Minibinder variants against a transposase-like Mu C-terminal domain-containing protein from Cyanophyceae

Target sequence: MIQTFELDTEKRTESLGFIRGNITFIDGSRLYIREFVEVEISINRGKYSYHYINQKGDLIFRYDNAPHHQKLNFPSFPHHKHDRHEDNIVSSKAPFLEEVFQEIEDMNNELSL

Starting binder sequence: QNIKIVIPDPDGEIDEVIEEIKALYKELMKGKLNKSTIKRKLDGKTATLNIKVIATDKDGNKEKLNIEVTNISSKSANKILDALVYYPFELSSQ

Folding the sequences together gives this model.
């Protein structure tokens, strides 16, 4: 499934970190990962973006929590998912990276066309 | 420092390998700012993970760790990744 994978982490201060990832799959699809990590009493994911595109560069999905879509009144606000098109914004399960990988794997099993 | 781990059974239990890597992370990263890179390449039916860590102490001195894990299944490589992605930040919260 995954052809190449690079994940970078950086602990910039005692309380702030950053994760960046770039993954190329065998079918030419790509996942871009960005995540800000806040460390206080526990580890908290701050702002994040998981951006998955096909070989041609077309959006398959993006999960993020940027507070730009408040008018849509999703129960999951500010967490949202762009599904296949930037304008198709739906509620998000606010997945962590592991769940995103599982979704991609499940889609690949369904996309055997 | 360079460490090479070869998995004798690609589908075997890897919890001990994960704990070994975490122990190395803890020793290197405790009380330090750090950067890590985990790279994965598929090699036929097995994968290779290359892990690079740089830790910087309060005086600016840098210490480096390189780990290569070979002959692992894709499932086991994902398990190692999942165990390590947040671990550098867990160490700072302790």

All structures were predicted, and every binding outcome was inferred from them rather than measured.

1. The first step mutated binder tyrosine 86 to methionine and phenylalanine 89 to tryptophan; the binder was now predicted to bind less readily. In the starting design, both helix residues lay against target Ile19 and Ile43. Tyr86 also hydrogen-bonded to target Glu35, while Phe89 reached target Thr9, Lys11, Gly17, Val37 and Val39. The variant could not be placed reliably on the target, and neither mutation could be blamed alone. The starting design remained the baseline.

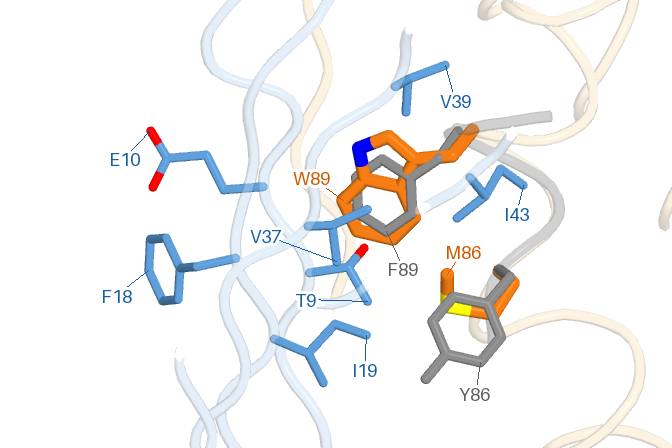
Binder tyrosine 86 to methionine and phenylalanine 89 to tryptophan, with old side chains gray, new ones orange, and target residues including Ile19, Val37 and Ile43 blue. In every panel, a dashed line is a polar contact in that particular model; the text goes by what most predictions agree on, which may be fewer bonds.

2. Predicted binding under the mutation of binder leucine 42 to serine was preserved. On the binder's second strand, Leu42 had rested against target Ile26, whereas the smaller, polar serine only grazed target Gln3. That hydrophobic contact seemed to contribute little. The baseline was unchanged.

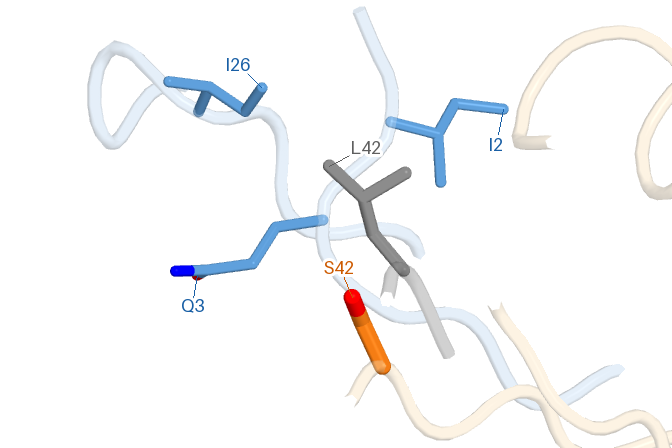
Binder leucine 42 to serine, with target Ile2, Gln3 and Ile26.

3. With binder leucine 33 changed to tyrosine and phenylalanine 89 to isoleucine, modelled binding stayed level. Tyr33 gave up the leucine's contact with target Thr13 and only brushed target Lys11 and Arg12. Ile89 still met target Gly17, Ile19, Val37 and Val39 and made a backbone hydrogen bond to target Lys11, suggesting that a branched hydrophobic side chain could stand in for the ring. Neither mutation was kept.

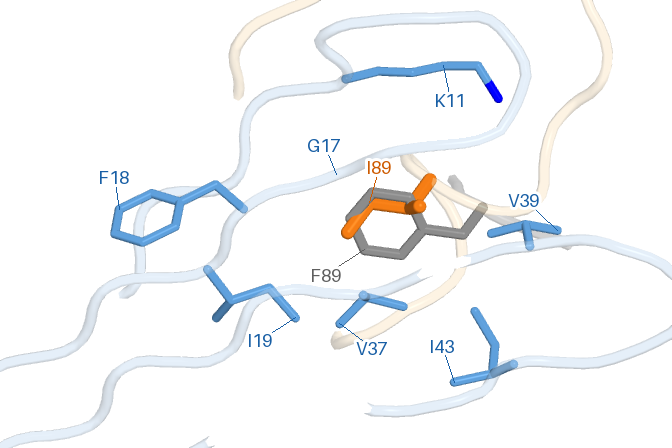
Binder phenylalanine 89 to isoleucine, with target residues including Lys11, Ile19, Val37 and Val39.

4. After mutation of binder arginine 40 to methionine, computed binding appeared greatly enhanced. Arg40 had lain against target Ile2 and Phe5. Met40 kept both the packing and the backbone hydrogen bond with Phe5, and neighbouring binder Lys41 gained contact with target Thr4. The contacts changed little, so the likely benefit was that a flexible, uncharged side chain avoided the cost of holding a charge against a nonpolar surface. This variant became the baseline.

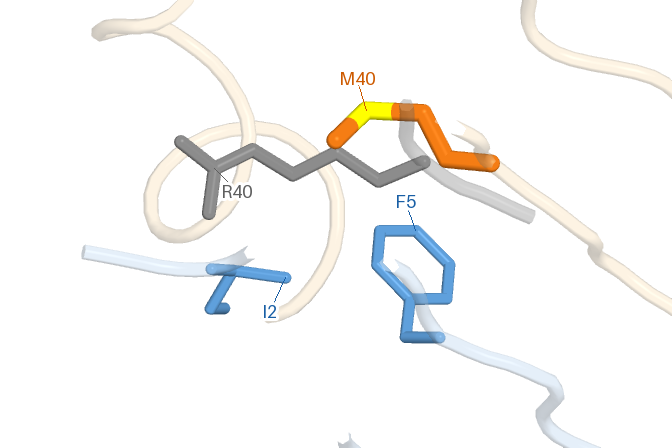
Binder arginine 40 to methionine, with target Ile2 and Phe5.

5. The variant taking binder leucine 81 to glutamine and tyrosine 86 to methionine had an estimated affinity far below the baseline's. Leu81 had sat against target Phe5, Leu7 and Phe101; in a shifted pose, Gln81 met target Ile2 and Phe5 and hydrogen-bonded to the Ile2 backbone. Met86 moved to target Leu97, Glu98 and Phe101, abandoning the tyrosine's contact with target Ile19 and hydrogen bond to target Glu35. Either mutation could have unseated the helix, and both were discarded.

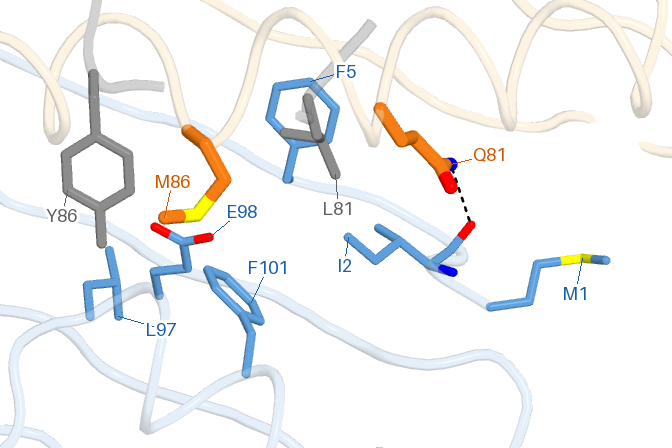
Binder leucine 81 to glutamine and tyrosine 86 to methionine, with the old binder overlaid on the new pose beside target residues including Ile2, Phe5, Leu97 and Phe101.

6. This step mutated binder serine 36 to threonine; the binder was expected to bind as before. Threonine retained a hydroxyl and reproduced the serine's backbone and side-chain hydrogen bonds with target Thr9. Binder Ser74 and Asn78 picked up contacts with target Ile2, without evident benefit. The baseline kept Ser36.

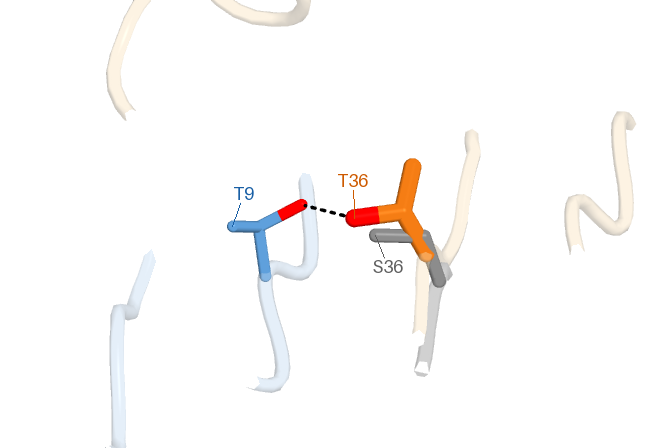
Binder serine 36 to threonine, with target Thr9.

7. Under the binder mutations serine 36 to valine and isoleucine 38 to serine, predicted binding was preserved. Val36 lost the side-chain hydrogen bond to target Thr9, and Ser38 lost the packing against target Phe5 and Leu7. Both retained their backbone hydrogen bonds, to Thr9 and Leu7 respectively, so the pairing of binder and target strands may have been enough to hold this stretch. Neither was carried forward.

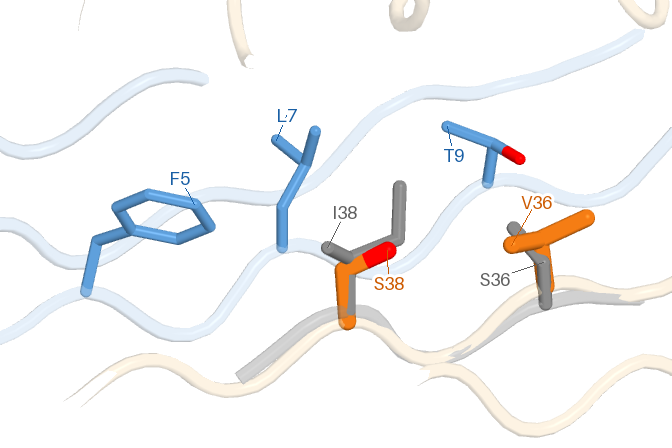
Binder serine 36 to valine and isoleucine 38 to serine, with target Phe5, Leu7 and Thr9.

8. With the mutation of binder valine 85 to tyrosine in place, predicted binding rose. Val85 had touched target Leu7 and Ile19. The tyrosine kept both, extended to target Leu97 and hydrogen-bonded to target Glu35, while binder Tyr86 gained contact with target Val37. A ring tipped with a hydroxyl probably suited this patch, where a carboxylate lay among hydrophobic side chains. Tyr85 joined Met40 in the baseline.

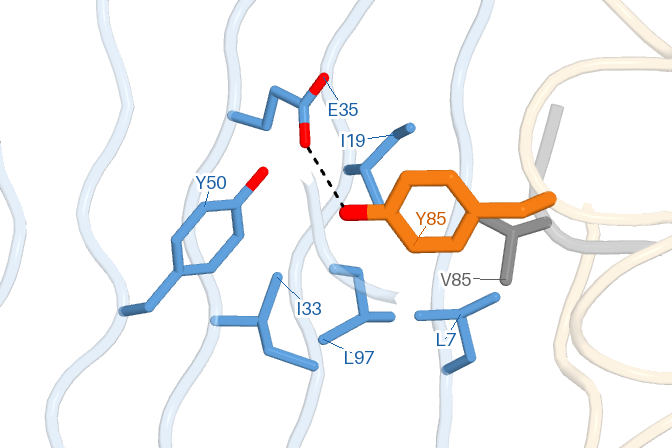
Binder valine 85 to tyrosine, with target residues including Leu7, Ile19, Glu35 and Leu97.

9. In the presence of the binder mutations asparagine 34 to glycine and proline 88 to isoleucine, modelled binding appeared diminished. Gly34 preserved the backbone hydrogen bond with target Lys11. Ile88, like the proline, only skimmed target Thr9, and now Lys11 too. These contacts did not explain the decline. Glycine might have loosened the strand, but its effect was not isolated. The baseline stood.

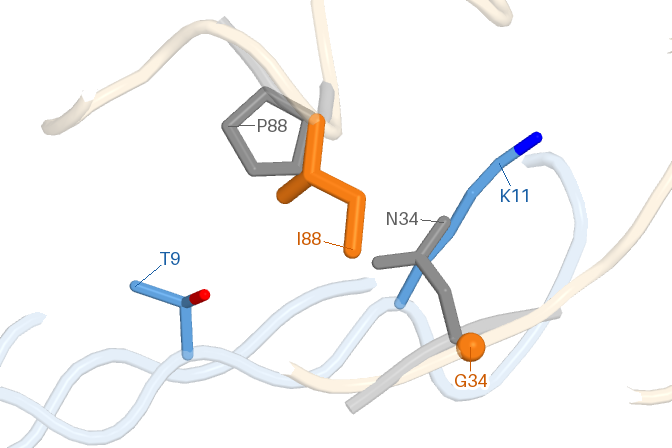
Binder asparagine 34 to glycine and proline 88 to isoleucine, with target Thr9 and Lys11.

10. For binder serine 36 to valine, now tried alone, affinity was estimated to be lower than the baseline's. Valine again kept only the backbone hydrogen bond with target Thr9. This time, binder Asn34 also lost its backbone bond with target Lys11, and binder Leu33 and Ile38 lost packing on target Thr13 and Leu7 respectively, although binder Tyr25, Leu28 and Met29 gained contacts. Since valine had been tolerated in step 7, the cost probably reflected how the strand settled in this sequence more than the missing hydroxyl itself. Ser36 stayed.

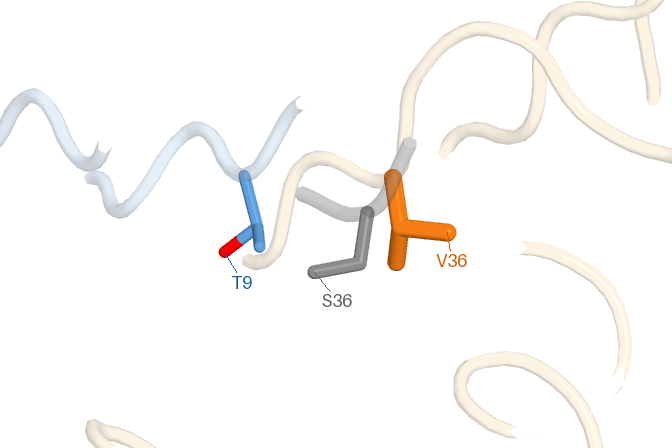
Binder serine 36 to valine, with target Thr9.

11. This step took binder isoleucine 38 to arginine and leucine 42 to threonine; the binder was now predicted to bind less readily. Arg38 held on to target Leu7 and added a hydrogen bond to target Thr9, but lost the isoleucine's contact with target Phe5. Thr42 stayed paired with target Gln3, though an additional hydrogen bond to it disappeared. Serine had been tolerated at both positions, making a bulky charge beside Leu7 a plausible but unproven cause. Both mutations were dropped.

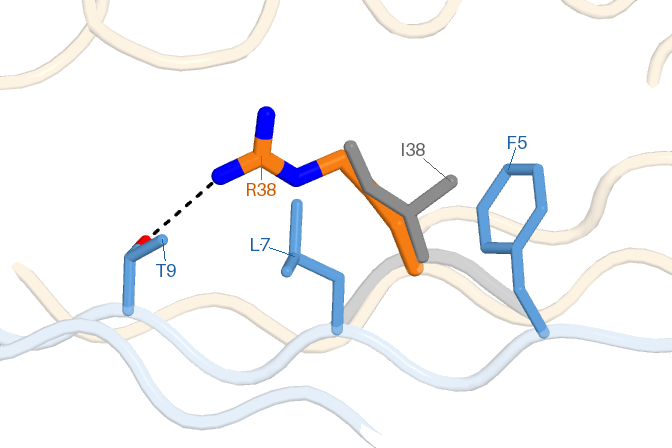
Binder isoleucine 38 to arginine, with target Phe5, Leu7 and Thr9.

12. Computed binding under the binder mutations leucine 33 to tyrosine and alanine 77 to isoleucine was maintained. Tyr33 left target Thr13 and found no lasting partner. Ile77 packed against target Ile2 and Phe5, where alanine had scarcely reached Phe5. Meanwhile, binder Ile38 lost contact with Phe5 and binder Leu42 loosened its hold on target Gln3, so gains and losses may have cancelled. The baseline did not change.

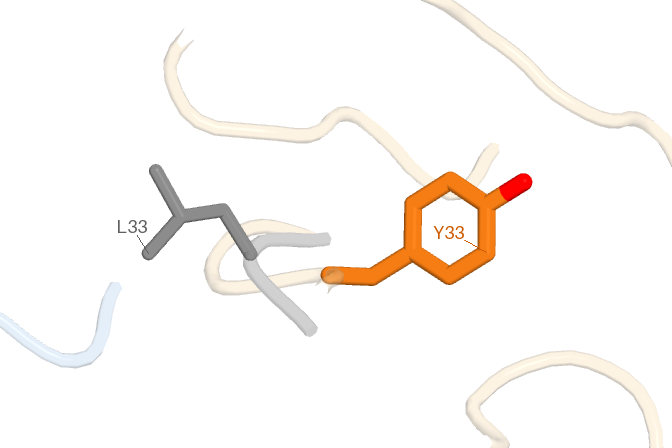
Binder leucine 33 to tyrosine, with the old binder overlaid on the new pose and no target residue near enough to draw.

13. With binder asparagine 78 changed to isoleucine, predicted binding stayed level. The asparagine had lightly touched target Ile2 and Phe101, and isoleucine settled against both, as well as target Phe5. Elsewhere, binder Ser36 lost its side-chain bond to target Thr9 and binder Tyr86 left target Val37. The extra hydrophobic contact brought no net advantage, and Asn78 was retained.

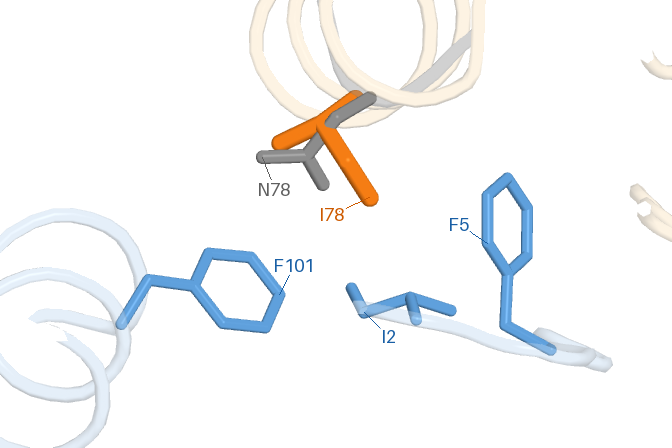
Binder asparagine 78 to isoleucine, with target Ile2, Phe5 and Phe101.

14. After mutation of binder serine 93 to isoleucine, modelled binding appeared unaffected. Near the end of the helix, Ser93 had made only glancing contact with target Val39, Glu40 and Ile41. Ile93 lay against target Ile41, Ser42 and Ile43, while binder Ser36 again lost its side-chain bond to target Thr9. Covering this mostly loop surface was apparently not enough to help, and the mutation was not kept.

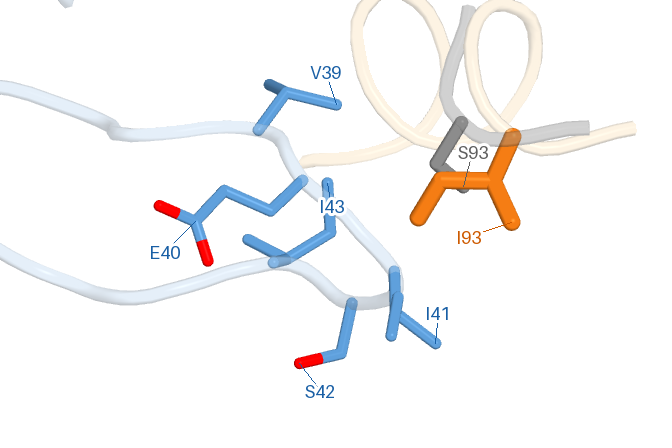
Binder serine 93 to isoleucine, with target Val39 through Ile43.

15. The affinity of the variant with binder tyrosine 86 mutated to asparagine was estimated to be below the baseline's. Tyr86 had packed against target Ile19, Glu35, Val37 and Phe96 and hydrogen-bonded to Glu35. The short amide hardly reached target Ile19 and Ile43, and binder Ile38 and Leu81 also lost packing. Consistent with steps 1 and 5, this single mutation suggested that the site needed tyrosine's ring, its hydroxyl or both. Tyr86 remained.

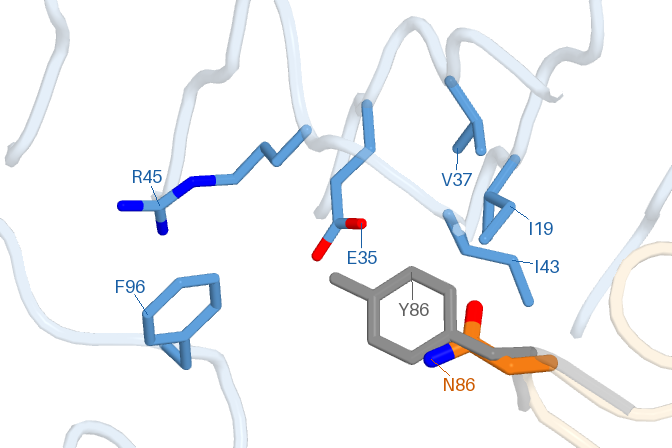
Binder tyrosine 86 to asparagine, with target residues including Ile19, Glu35, Val37 and Phe96.

16. This step mutated binder aspartate 82 to leucine and serine 93 to leucine; the binder was now expected to bind more readily. Asp82 had held a negative charge close to target Glu98. Leu82 removed that likely repulsion and packed against Leu97, Glu98 and Phe101 on the target's helix. Leu93 replaced the serine's faint contacts with packing on target Val39, Ser42 and Ile43. The neutral result for Ile93 hinted that position 82 mattered more, but neither leucine was tested alone. Both entered the baseline.

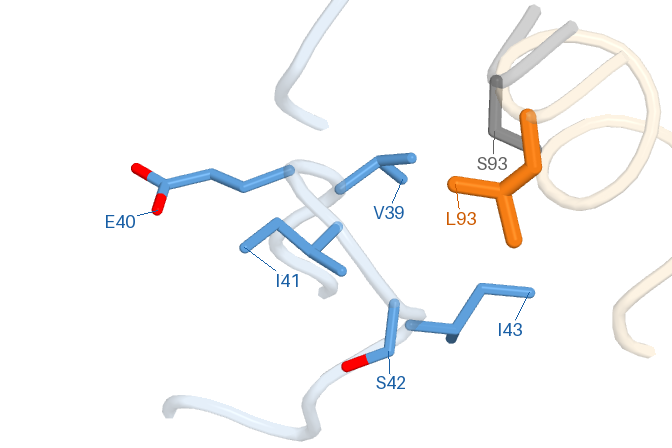
Binder serine 93 to leucine, with target Val39 through Ile43.

The best design overall came from step 16 and was predicted to bind far better than the start. It carried arginine 40 to methionine, aspartate 82 to leucine, valine 85 to tyrosine and serine 93 to leucine.

Final binder sequence: QNIKIVIPDPDGEIDEVIEEIKALYKELMKGKLNKSTIKMKLDGKTATLNIKVIATDKDGNKEKLNIEVTNISSKSANKILLALYYYPFELSLQ

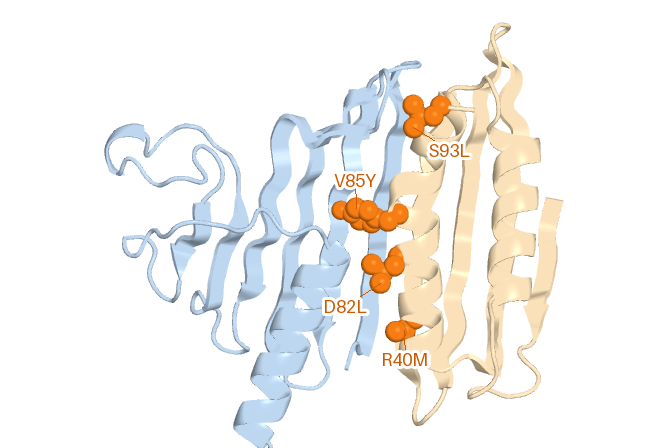
The whole final complex, with the target pale blue, the binder pale orange and the side chains that differ from the start as orange spheres.

Against this target, the predictions favored a binder strand, positions 34 to 42, paired through its backbone with target Gln3 to Lys11, alongside a helix covering the adjacent hydrophobic surface. On the strand, the clearest preference was for uncharged, hydrophobic methionine over arginine at position 40, against target Phe5. On the helix, they favored tyrosines at 85 and 86, each packing on target Ile19 and hydrogen-bonding to target Glu35. With less direct evidence, they favored leucines at 81 and 82 against target Phe101, and phenylalanine or isoleucine at 89 over target Val37 and Val39. Leucine fitted at 93, though added hydrophobic contact at 77, 78 or 93 did not reliably improve predicted binding.

The predictions argued against replacing binder Tyr86 and, in at least one background, against valine at 36. Binder Gly34, Arg38, Thr42, Gln81, Ile88 and Trp89 appeared only in unfavorable pairs, so their individual costs remained uncertain. More broadly, the models suggested keeping charges off the target's nonpolar patches and acidic side chains away from target Glu98.